A nanobody against the flagellar export chaperone FliS

The target is FliS from Acidobacteriota: MAYTNSYLEHEVLGATRVELVKILYRSAIEAIAHARRHLKNGEIRERSRQISKAWDILAELNRSLDHMQAGELARSLCELYVYLQNRLLEANAAQSDEPLAEAELLLNTLAEAWNQLPDIDCTY

The starting nanobody is: QVQLQESGGGLVQAGSSLRLACAATGSTFSILAMGWYRQAPGKQRGMVAIIRANGETLYADSVKGRFTISRDNAKNTVYLQMNSLKPEDTATYYCHALAINVGPSVLNGENYWGQGTQVTVSS

Predicted structure:
Amino acid sequence: MAYTNSYLEHEVLGATRVELVKILYRSAIEAIAHARRHLKNGEIRERSRQISKAWDILAELNRSLDHMQAGELARSLCELYVYLQNRLLEANAAQSDEPLAEAELLLNTLAEAWNQLPDIDCTY
Amino acid sequence: QVQLQESGGGLVQAGSSLRLACAATGSTFSILAMGWYRQAPGKQRGMVAIIRANGETLYADSVKGRFTISRDNAKNTVYLQMNSLKPEDTATYYCHALAINVGPSVLNGENYWGQGTQVTVSS
């Protein structure tokens, strides 16, 4: 079914922009957690696949930062997402866990903050 | 609108200790995490230690067991206790904070950096 991109597979949900961002955070965090397990187990191809997935999700988060919405605040998050993308590449090249642990911690921190924004989730 | 002020850097001999402090000012923010990053000449800026508001910490492998990050209950100040310093620890140390803006309808996080404080460890 090559035509389904014109509406989301989630047409019954009516997701808000905030909910989409939360989904992207969860997906990125899960990919990083998988990459950390694959790294520990020496599963290089699967580690690289999960790192690439997380990298792509950060790129999507960066695109969703429409700077017209936030101006200078969007620039701050853009810098963080680009920083984390570089850390993911470093982890893959060096086969190192530390950059993955850093990315996971920072993304979890942001995800928890998104969950604490009451006027976006349900206050209307 | 968070401002970060670092202090405590200096020149010390190998094996010595230093304590860095970073105070976050600029009210009406929730500070989600604070941390320290460092950059030596010719190298990329790298994470040293992070502490979340809930007390969870993360350390770079190169500093585990020697450095301790902590928060002051007097608010918005983070410390880095650096023990058993080595020449390799020589760098500019930058304070980092991740915070929420009070006007929550736009974005959930902001990324702030200090100006840096120099730590030099001589052999």
């Amino acid at each position: 079914m090559a035509y389904t991109n014109s509406y989301l597979e989630h047409e019954v949900l009516g997701a808000t922009r905030v909910e989409l961002v939360k989904i992207l955070y969860r997906s990125a965090i899960e990919a990083i957690a998988h990459a950390r397990r694959h790294l520990k187990n020496g599963e290089i191809r699967e580690r690289s696949r999960q790192i690439s997935k997380a990298w792509d999700i950060l790129a999507e988060l960066n695109r969703s930062l429409d700077h017209m919405q936030a101006g200078e605040l969007a620039r701050s998050l853009c810098e963080l997402y680009v920083y984390l993308q570089n850390r993911l590449l470093e982890a893959n090249a060096a086969q190192s866990d530390e950059p993955l642990a850093e990315a996971e911690l920072l993304l979890n921190t942001l995800a928890e903050a998104w969950n604490q924004l009451p006027d976006i989730d349900c206050t209307y | 609108q968070v401002q970060l002020q670092e202090s405590g850097g200096g020149l010390v001999q190998a094996g010595s200790s230093l304590r860095l402090a970073c105070a976050a000012t600029g009210s009406t923010f929730s500070i989600l995490a604070m941390g320290w990053y460092r950059q030596a000449p010719g190298k990329q800026r790298g994470m040293v230690a992070i502490i979340r508001a809930n007390g969870e910490t993360l350390y770079a492998d190169s500093v585990k067991g020697r450095f301790t990050i902590s928060r002051d209950n007097a608010k918005n100040t983070v410390y880095l206790q650096m023990n058993s310093l080595k020449p390799e620890d020589t760098a500019t140390y930058y304070c980092h904070a991740l915070a929420i803006n009070v006007g929550p309808s736009v974005l959930n996080g902001e990324n702030y950096w200090g100006q840096g404080t120099q730590v030099t460890v001589s052999s």

The site is mostly helical and lies between target residues Glu72 and Pro118. Leucines, among them Leu73, Leu105, Leu106 and Leu110, share it with Thr109 and the acidic Glu98, Glu102 and Glu112. The binder meets it with its three loops, CDR1 to CDR3, and part of its framework. Both chains are numbered sequentially, without an antibody numbering scheme. All structures and binding effects here are computed, not measured, and may be mistaken. Each trial mutates the working design, the best so far.

Trial 1 makes L58D in CDR2, where the binder's leucine rests against target Ala101, Glu102 and Leu105. The mutant is predicted to bind less avidly than the working design. No reliable placement emerges for it. Aspartate probably gives up nonpolar contact while bringing a negative charge close to Glu102.

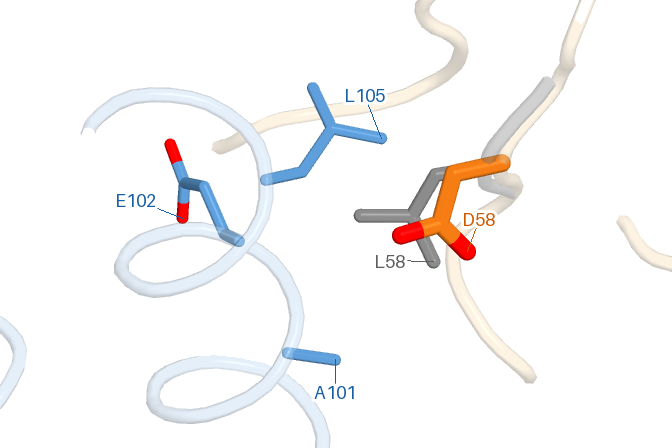
L58D laid onto the earlier pose near Ala101, Glu102 and Leu105, with the old side chain gray, the new one orange and target residues blue. Each close-up shows one of several predicted models, with close polar atoms joined by dashes; only those that persist from model to model count as bonds in the text.

Trial 2 makes R52Y in CDR2. The binder's arginine lies along target Leu105, hydrogen-bonds to Thr109 and forms a salt bridge with Glu112. The modelled interface is plausibly less stable, and its geometry is uncertain. Tyrosine cannot supply the salt bridge, which may explain the loss.

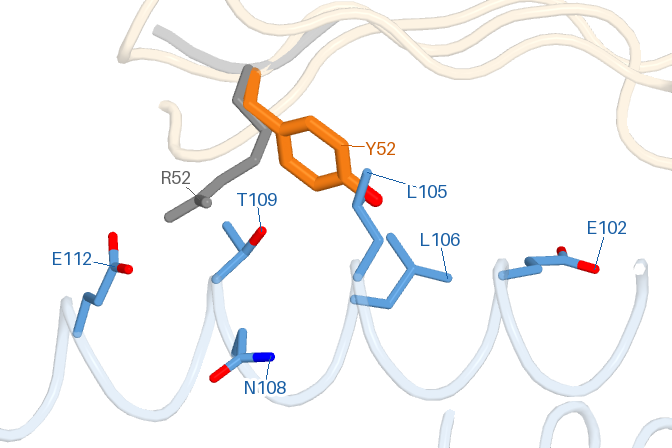
R52Y laid onto the earlier pose near target Leu105, Thr109 and Glu112.

Trial 3 pairs R52Y with L107T in CDR3, where the binder's leucine only grazes target Leu73 and Leu77. The predicted association is disfavored relative to the working design. Again the binder has no dependable placement. Since R52Y is harmful alone, all that can be said of threonine is that it does not rescue it.

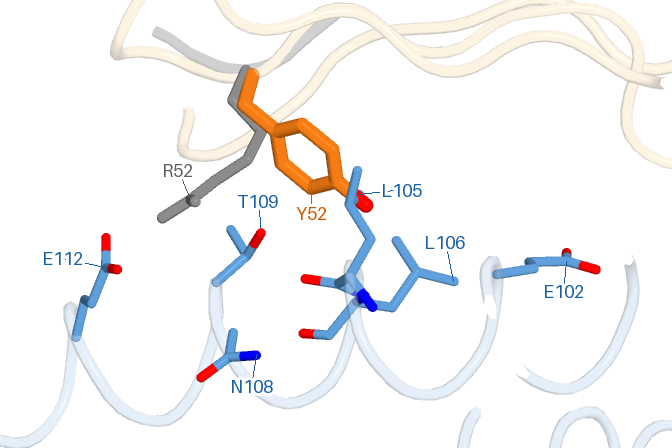
R52Y from the double mutant, laid onto the earlier pose near target Leu105, Thr109 and Glu112.

Trial 4 makes I50K in CDR2, replacing an isoleucine that sits against target Leu105 and Leu106. The mutant is expected to bind less avidly. Its contacts cannot be assigned, but a charged amino group is probably costly to bury against leucines, even with Glu102 nearby.

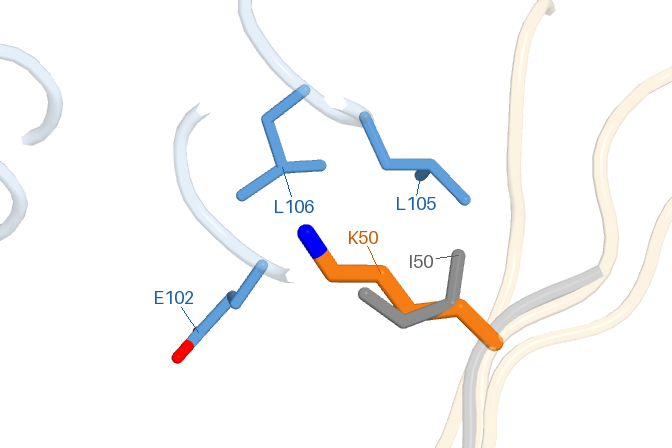
I50K laid onto the earlier pose near target Glu102, Leu105 and Leu106.

Trial 5 makes I50R, exchanging the same leucine-facing isoleucine for arginine. The computed interface is plausibly less stable, with no well-defined arrangement. The agreement with lysine suggests that a long, positive side chain does not suit this spot.

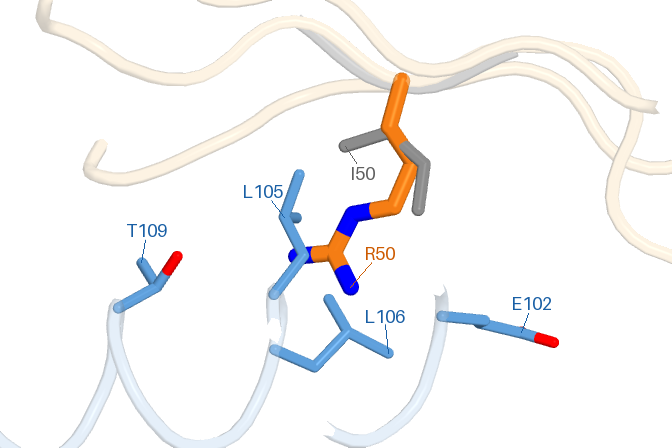
I50R laid onto the earlier pose near target Glu102, Leu105, Leu106 and Thr109.

Trial 6 makes V106D in CDR3, where the binder's valine just brushes target Trp114. Association is predicted to be disfavored, and the mutant's placement is uncertain. So faint an original contact hardly explains this, although an added carboxylate may be unwelcome at an acidic, leucine-rich surface.

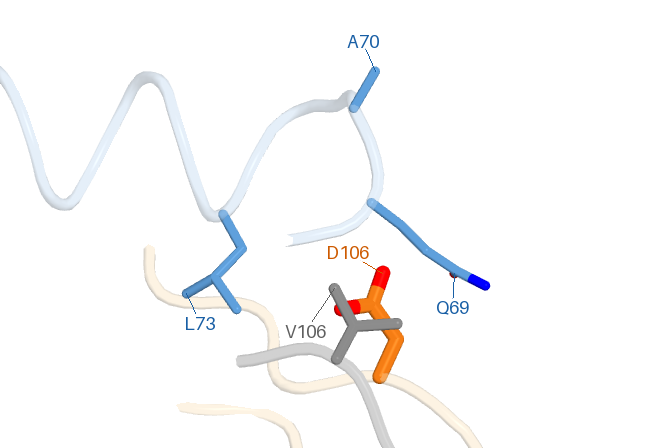
V106D with target Gln69, Ala70 and Leu73.

Trial 7 makes R52Q, again replacing the arginine that engages target Leu105, Thr109 and Glu112. The mutant is predicted to bind less avidly and finds no trustworthy orientation. Glutamine can donate hydrogen bonds but is shorter and neutral. Together with tyrosine, it suggests that polarity alone cannot stand in for arginine's charge and shape.

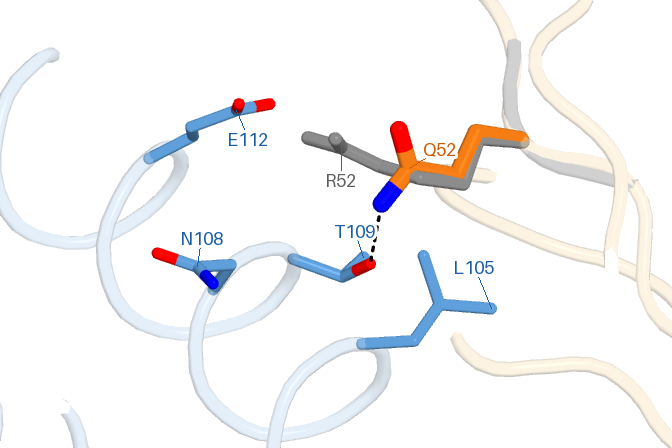
R52Q with target Leu105, Asn108, Thr109 and Glu112.

Trial 8 makes G109I in CDR3, where the binder's glycine scarcely reaches target Leu77 and Leu110. The modelled interface is plausibly far more stable. Isoleucine settles against Leu77, Leu110, Ala113 and Trp114, while binder Asn111 loses its backbone hydrogen bond with target Ser76. The likely gain comes from covering a hydrophobic patch that glycine, having no side chain, leaves unfilled. G109I enters the working design.

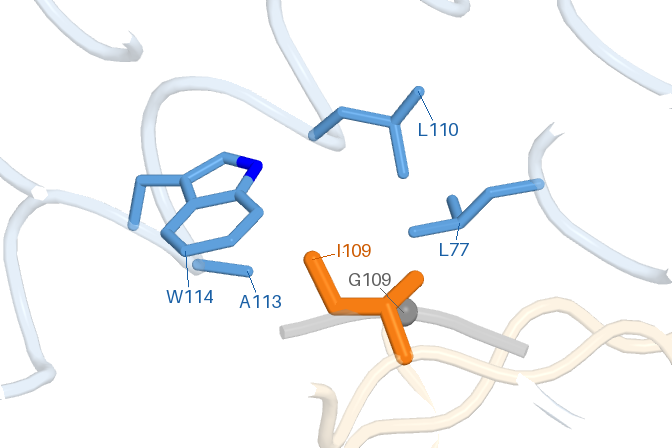
G109I with target Leu77, Leu110, Ala113 and Trp114.

Trial 9 makes L58F, at a binder leucine that now contacts target Ala101 and Glu102. The predicted association is strongly disfavored, and no reliable complex emerges. Nonpolar character is evidently not enough, as the rigid ring may be too bulky against the helix. With the aspartate result, this suggests a need for both leucine's size and its chemistry.

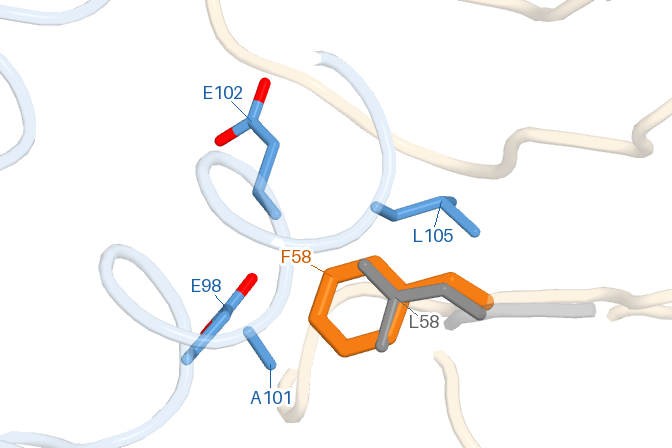
L58F with target Glu98, Ala101, Glu102 and Leu105.

Trial 10 combines A33L in CDR1 with T57I in CDR2. The binder's alanine lightly touches target Thr109, and its threonine has no lasting target contact. The mutant is expected to bind more avidly. Leu33 reaches target Leu106 and Thr109, while Ile57 stays off the target. Binder Ile109 gains a backbone hydrogen bond with Ser76 and Asn111 meets Leu80, but Ile50 loses Leu106, Leu98 loses Thr109 and Ile109 loses Ala113. Better filling at position 33 is a possible reason, though neither mutation is tested alone. Both are carried forward.

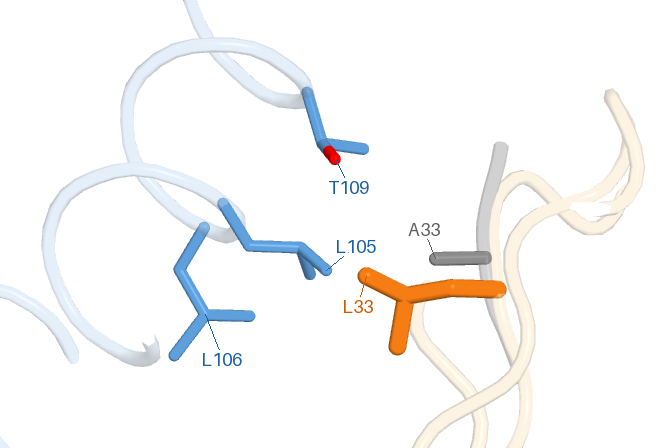
A33L with target Leu105, Leu106 and Thr109.

Trial 11 combines R52G with L107R. Binder Arg52 retains its contacts with target Leu105, Thr109 and Glu112, and binder Leu107 now lies against Trp114 and Leu117. The computed interface is plausibly less stable. Gly52 makes no persistent contact, and Arg107 only skims Leu117 and Pro118. New contacts from binder Ile50 to Glu102, Ile100 to Gln116 and Ile109 to Leu117 do not compensate. The lost salt bridge and the lost hydrophobic cover could each contribute.

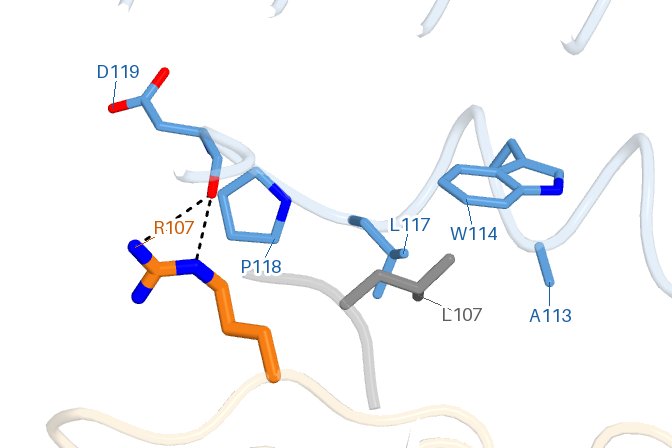
L107R with target Ala113, Trp114, Leu117, Pro118 and Asp119.

Trial 12 combines P104L and L107I in CDR3. The binder's proline has no regular target partner, whereas its leucine contacts Trp114 and Leu117. The predicted association is disfavored. Leu104 remains clear of the target, and Ile107 keeps Leu117 but not Trp114. The backbone bond from binder Ile109 to Ser76 disappears, as does the contact of Asn111 with Leu80. Either isoleucine's different branching or the removal of proline's constraint might unsettle the loop.

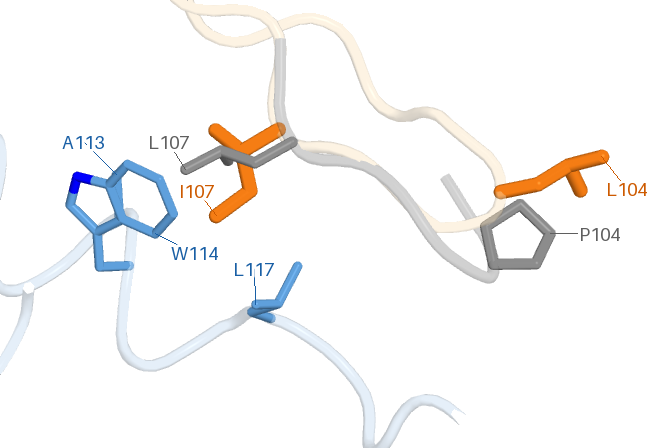
L107I and P104L with target Ala113, Trp114 and Leu117.

Trial 13 makes L32P in CDR1, where the binder's leucine leans on target Thr109. The mutant is predicted to bind more avidly. Proline keeps that contact, binder Arg52 adds close contact with Thr109, and Val102 reaches target Ala113. Binder Leu33, however, loses Leu106 and Thr109. These exchanges do not clearly explain the gain; proline may hold CDR1 in a favorable shape. L32P joins the working design.

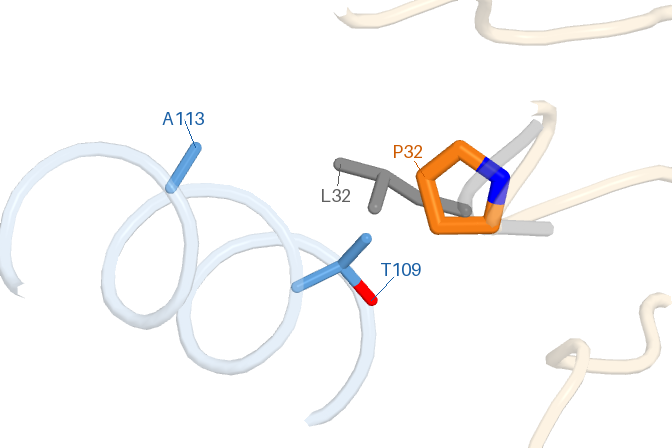
L32P with target Thr109 and Ala113.

Trial 14 makes I50L, at a binder isoleucine now resting on target Leu105. The modelled interface is plausibly about as stable as before. Leucine keeps the same contact, so this position, which rejects lysine and arginine, seems to want an aliphatic side chain without caring much about branching. Ile50 stays.

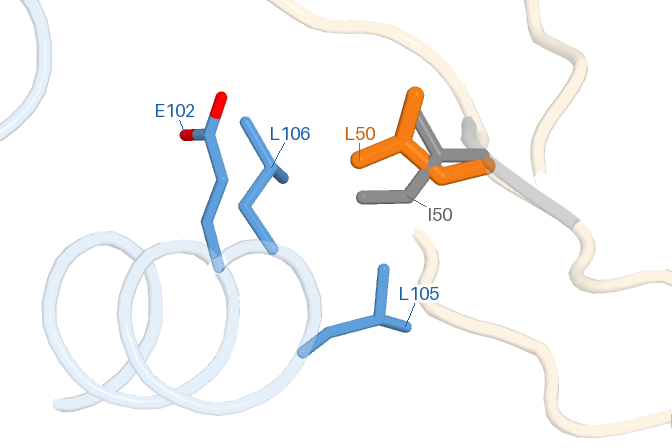
I50L with target Glu102, Leu105 and Leu106.

Trial 15 combines E110Q and N111Q in CDR3. The binder's glutamate touches target Glu72, and its asparagine hydrogen-bonds to the backbone of Ser76 and contacts Leu80. The predicted association is on par with the working design. Gln110 still meets Glu72, Gln111 keeps Leu80 while bonding to Glu79 instead, and binder Leu33 regains Leu106. Trading one hydrogen bond for another may be roughly neutral, and removing the charge beside Glu72 brings no evident benefit in this pairing. Neither mutation is kept.

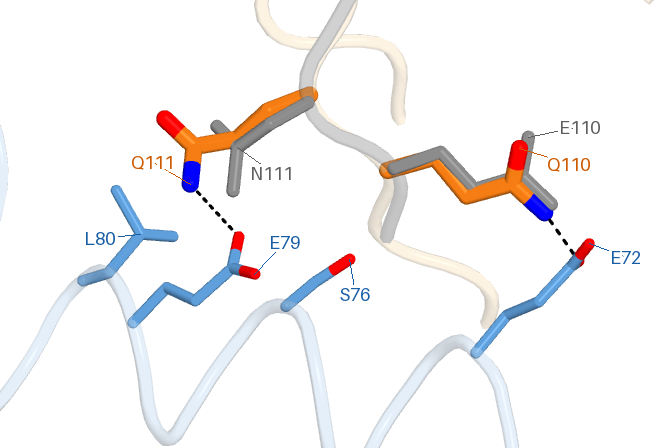
N111Q and E110Q with target Glu72, Ser76, Glu79 and Leu80.

Trial 16 makes L98F in CDR3, where the binder's leucine is only loosely in touch with target Leu80, Leu106, Thr109 and Leu110. The mutant is expected to bind less avidly. Yet phenylalanine makes firm contact with those leucines, and binder Leu33 regains Leu106 and Thr109, with only Asn111 losing Leu80. The contacts do not account for the result, though the ring may crowd its neighbors.

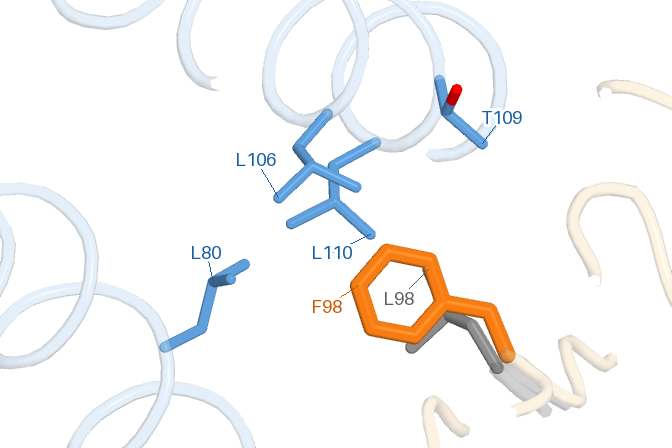
L98F with target Leu80, Leu106, Thr109 and Leu110.

Trial 17 combines L98N, at that same loosely fitting leucine, with V106F, at a binder valine that now grazes target Leu117. The computed interface is plausibly less stable. Asn98 has no sustained contact, Phe106 reaches Leu117 only faintly, and binder Leu33 regains Leu106. A polar amide probably suits the leucine-lined surface poorly, but the two mutations cannot be separated.

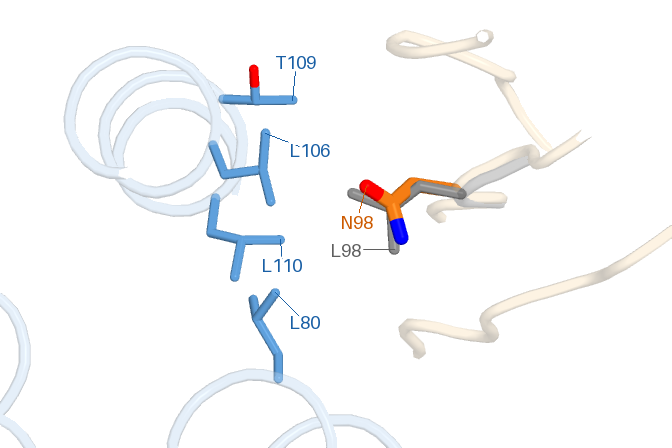
L98N with target Leu80, Leu106, Thr109 and Leu110.

The best design overall comes from trial 13 and carries L32P, A33L, T57I and G109I. It is predicted to bind far better than the starting nanobody, with a confidently modelled interface.

Its sequence is: QVQLQESGGGLVQAGSSLRLACAATGSTFSIPLMGWYRQAPGKQRGMVAIIRANGEILYADSVKGRFTISRDNAKNTVYLQMNSLKPEDTATYYCHALAINVGPSVLNIENYWGQGTQVTVSS

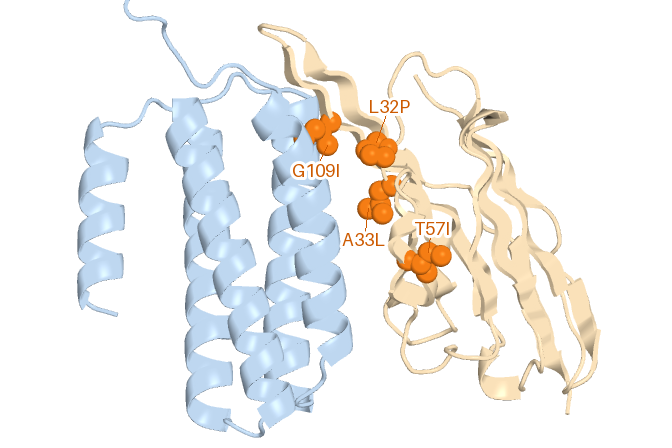
The final complex, with the target pale blue, the binder pale orange and the side chains that differ from the start as orange spheres.

The predictions favor a binder that covers this target's hydrophobic surface with well-fitted aliphatic side chains. In CDR3, binder Ile109 gives the largest gain and ends up against target Leu73 and Leu110, with a backbone bond to Ser76. Binder Leu107 covers Leu73, Trp114 and Leu117, while Ile100 and Val102 meet Ala113. In CDR2, the preference is for isoleucine or leucine at 50 against target Leu105, leucine at 58 against Ala101 and Glu102, and arginine at 52 to engage Thr109 and Glu112. CDR1 benefits from proline at 32, while Leu33 and Ile57 are supported only as a pair. Framework Tyr37, Met47 and Asp61 contact the region of target Glu98 and Glu102 but are untested, and binder positions 110 and 111 tolerate glutamine together.

The predictions argue against replacing binder Arg52, placing positive charge at 50, or putting aspartate at 58 or 106. They also disfavor phenylalanine at 58 or 98, where fit appears to matter more than added bulk.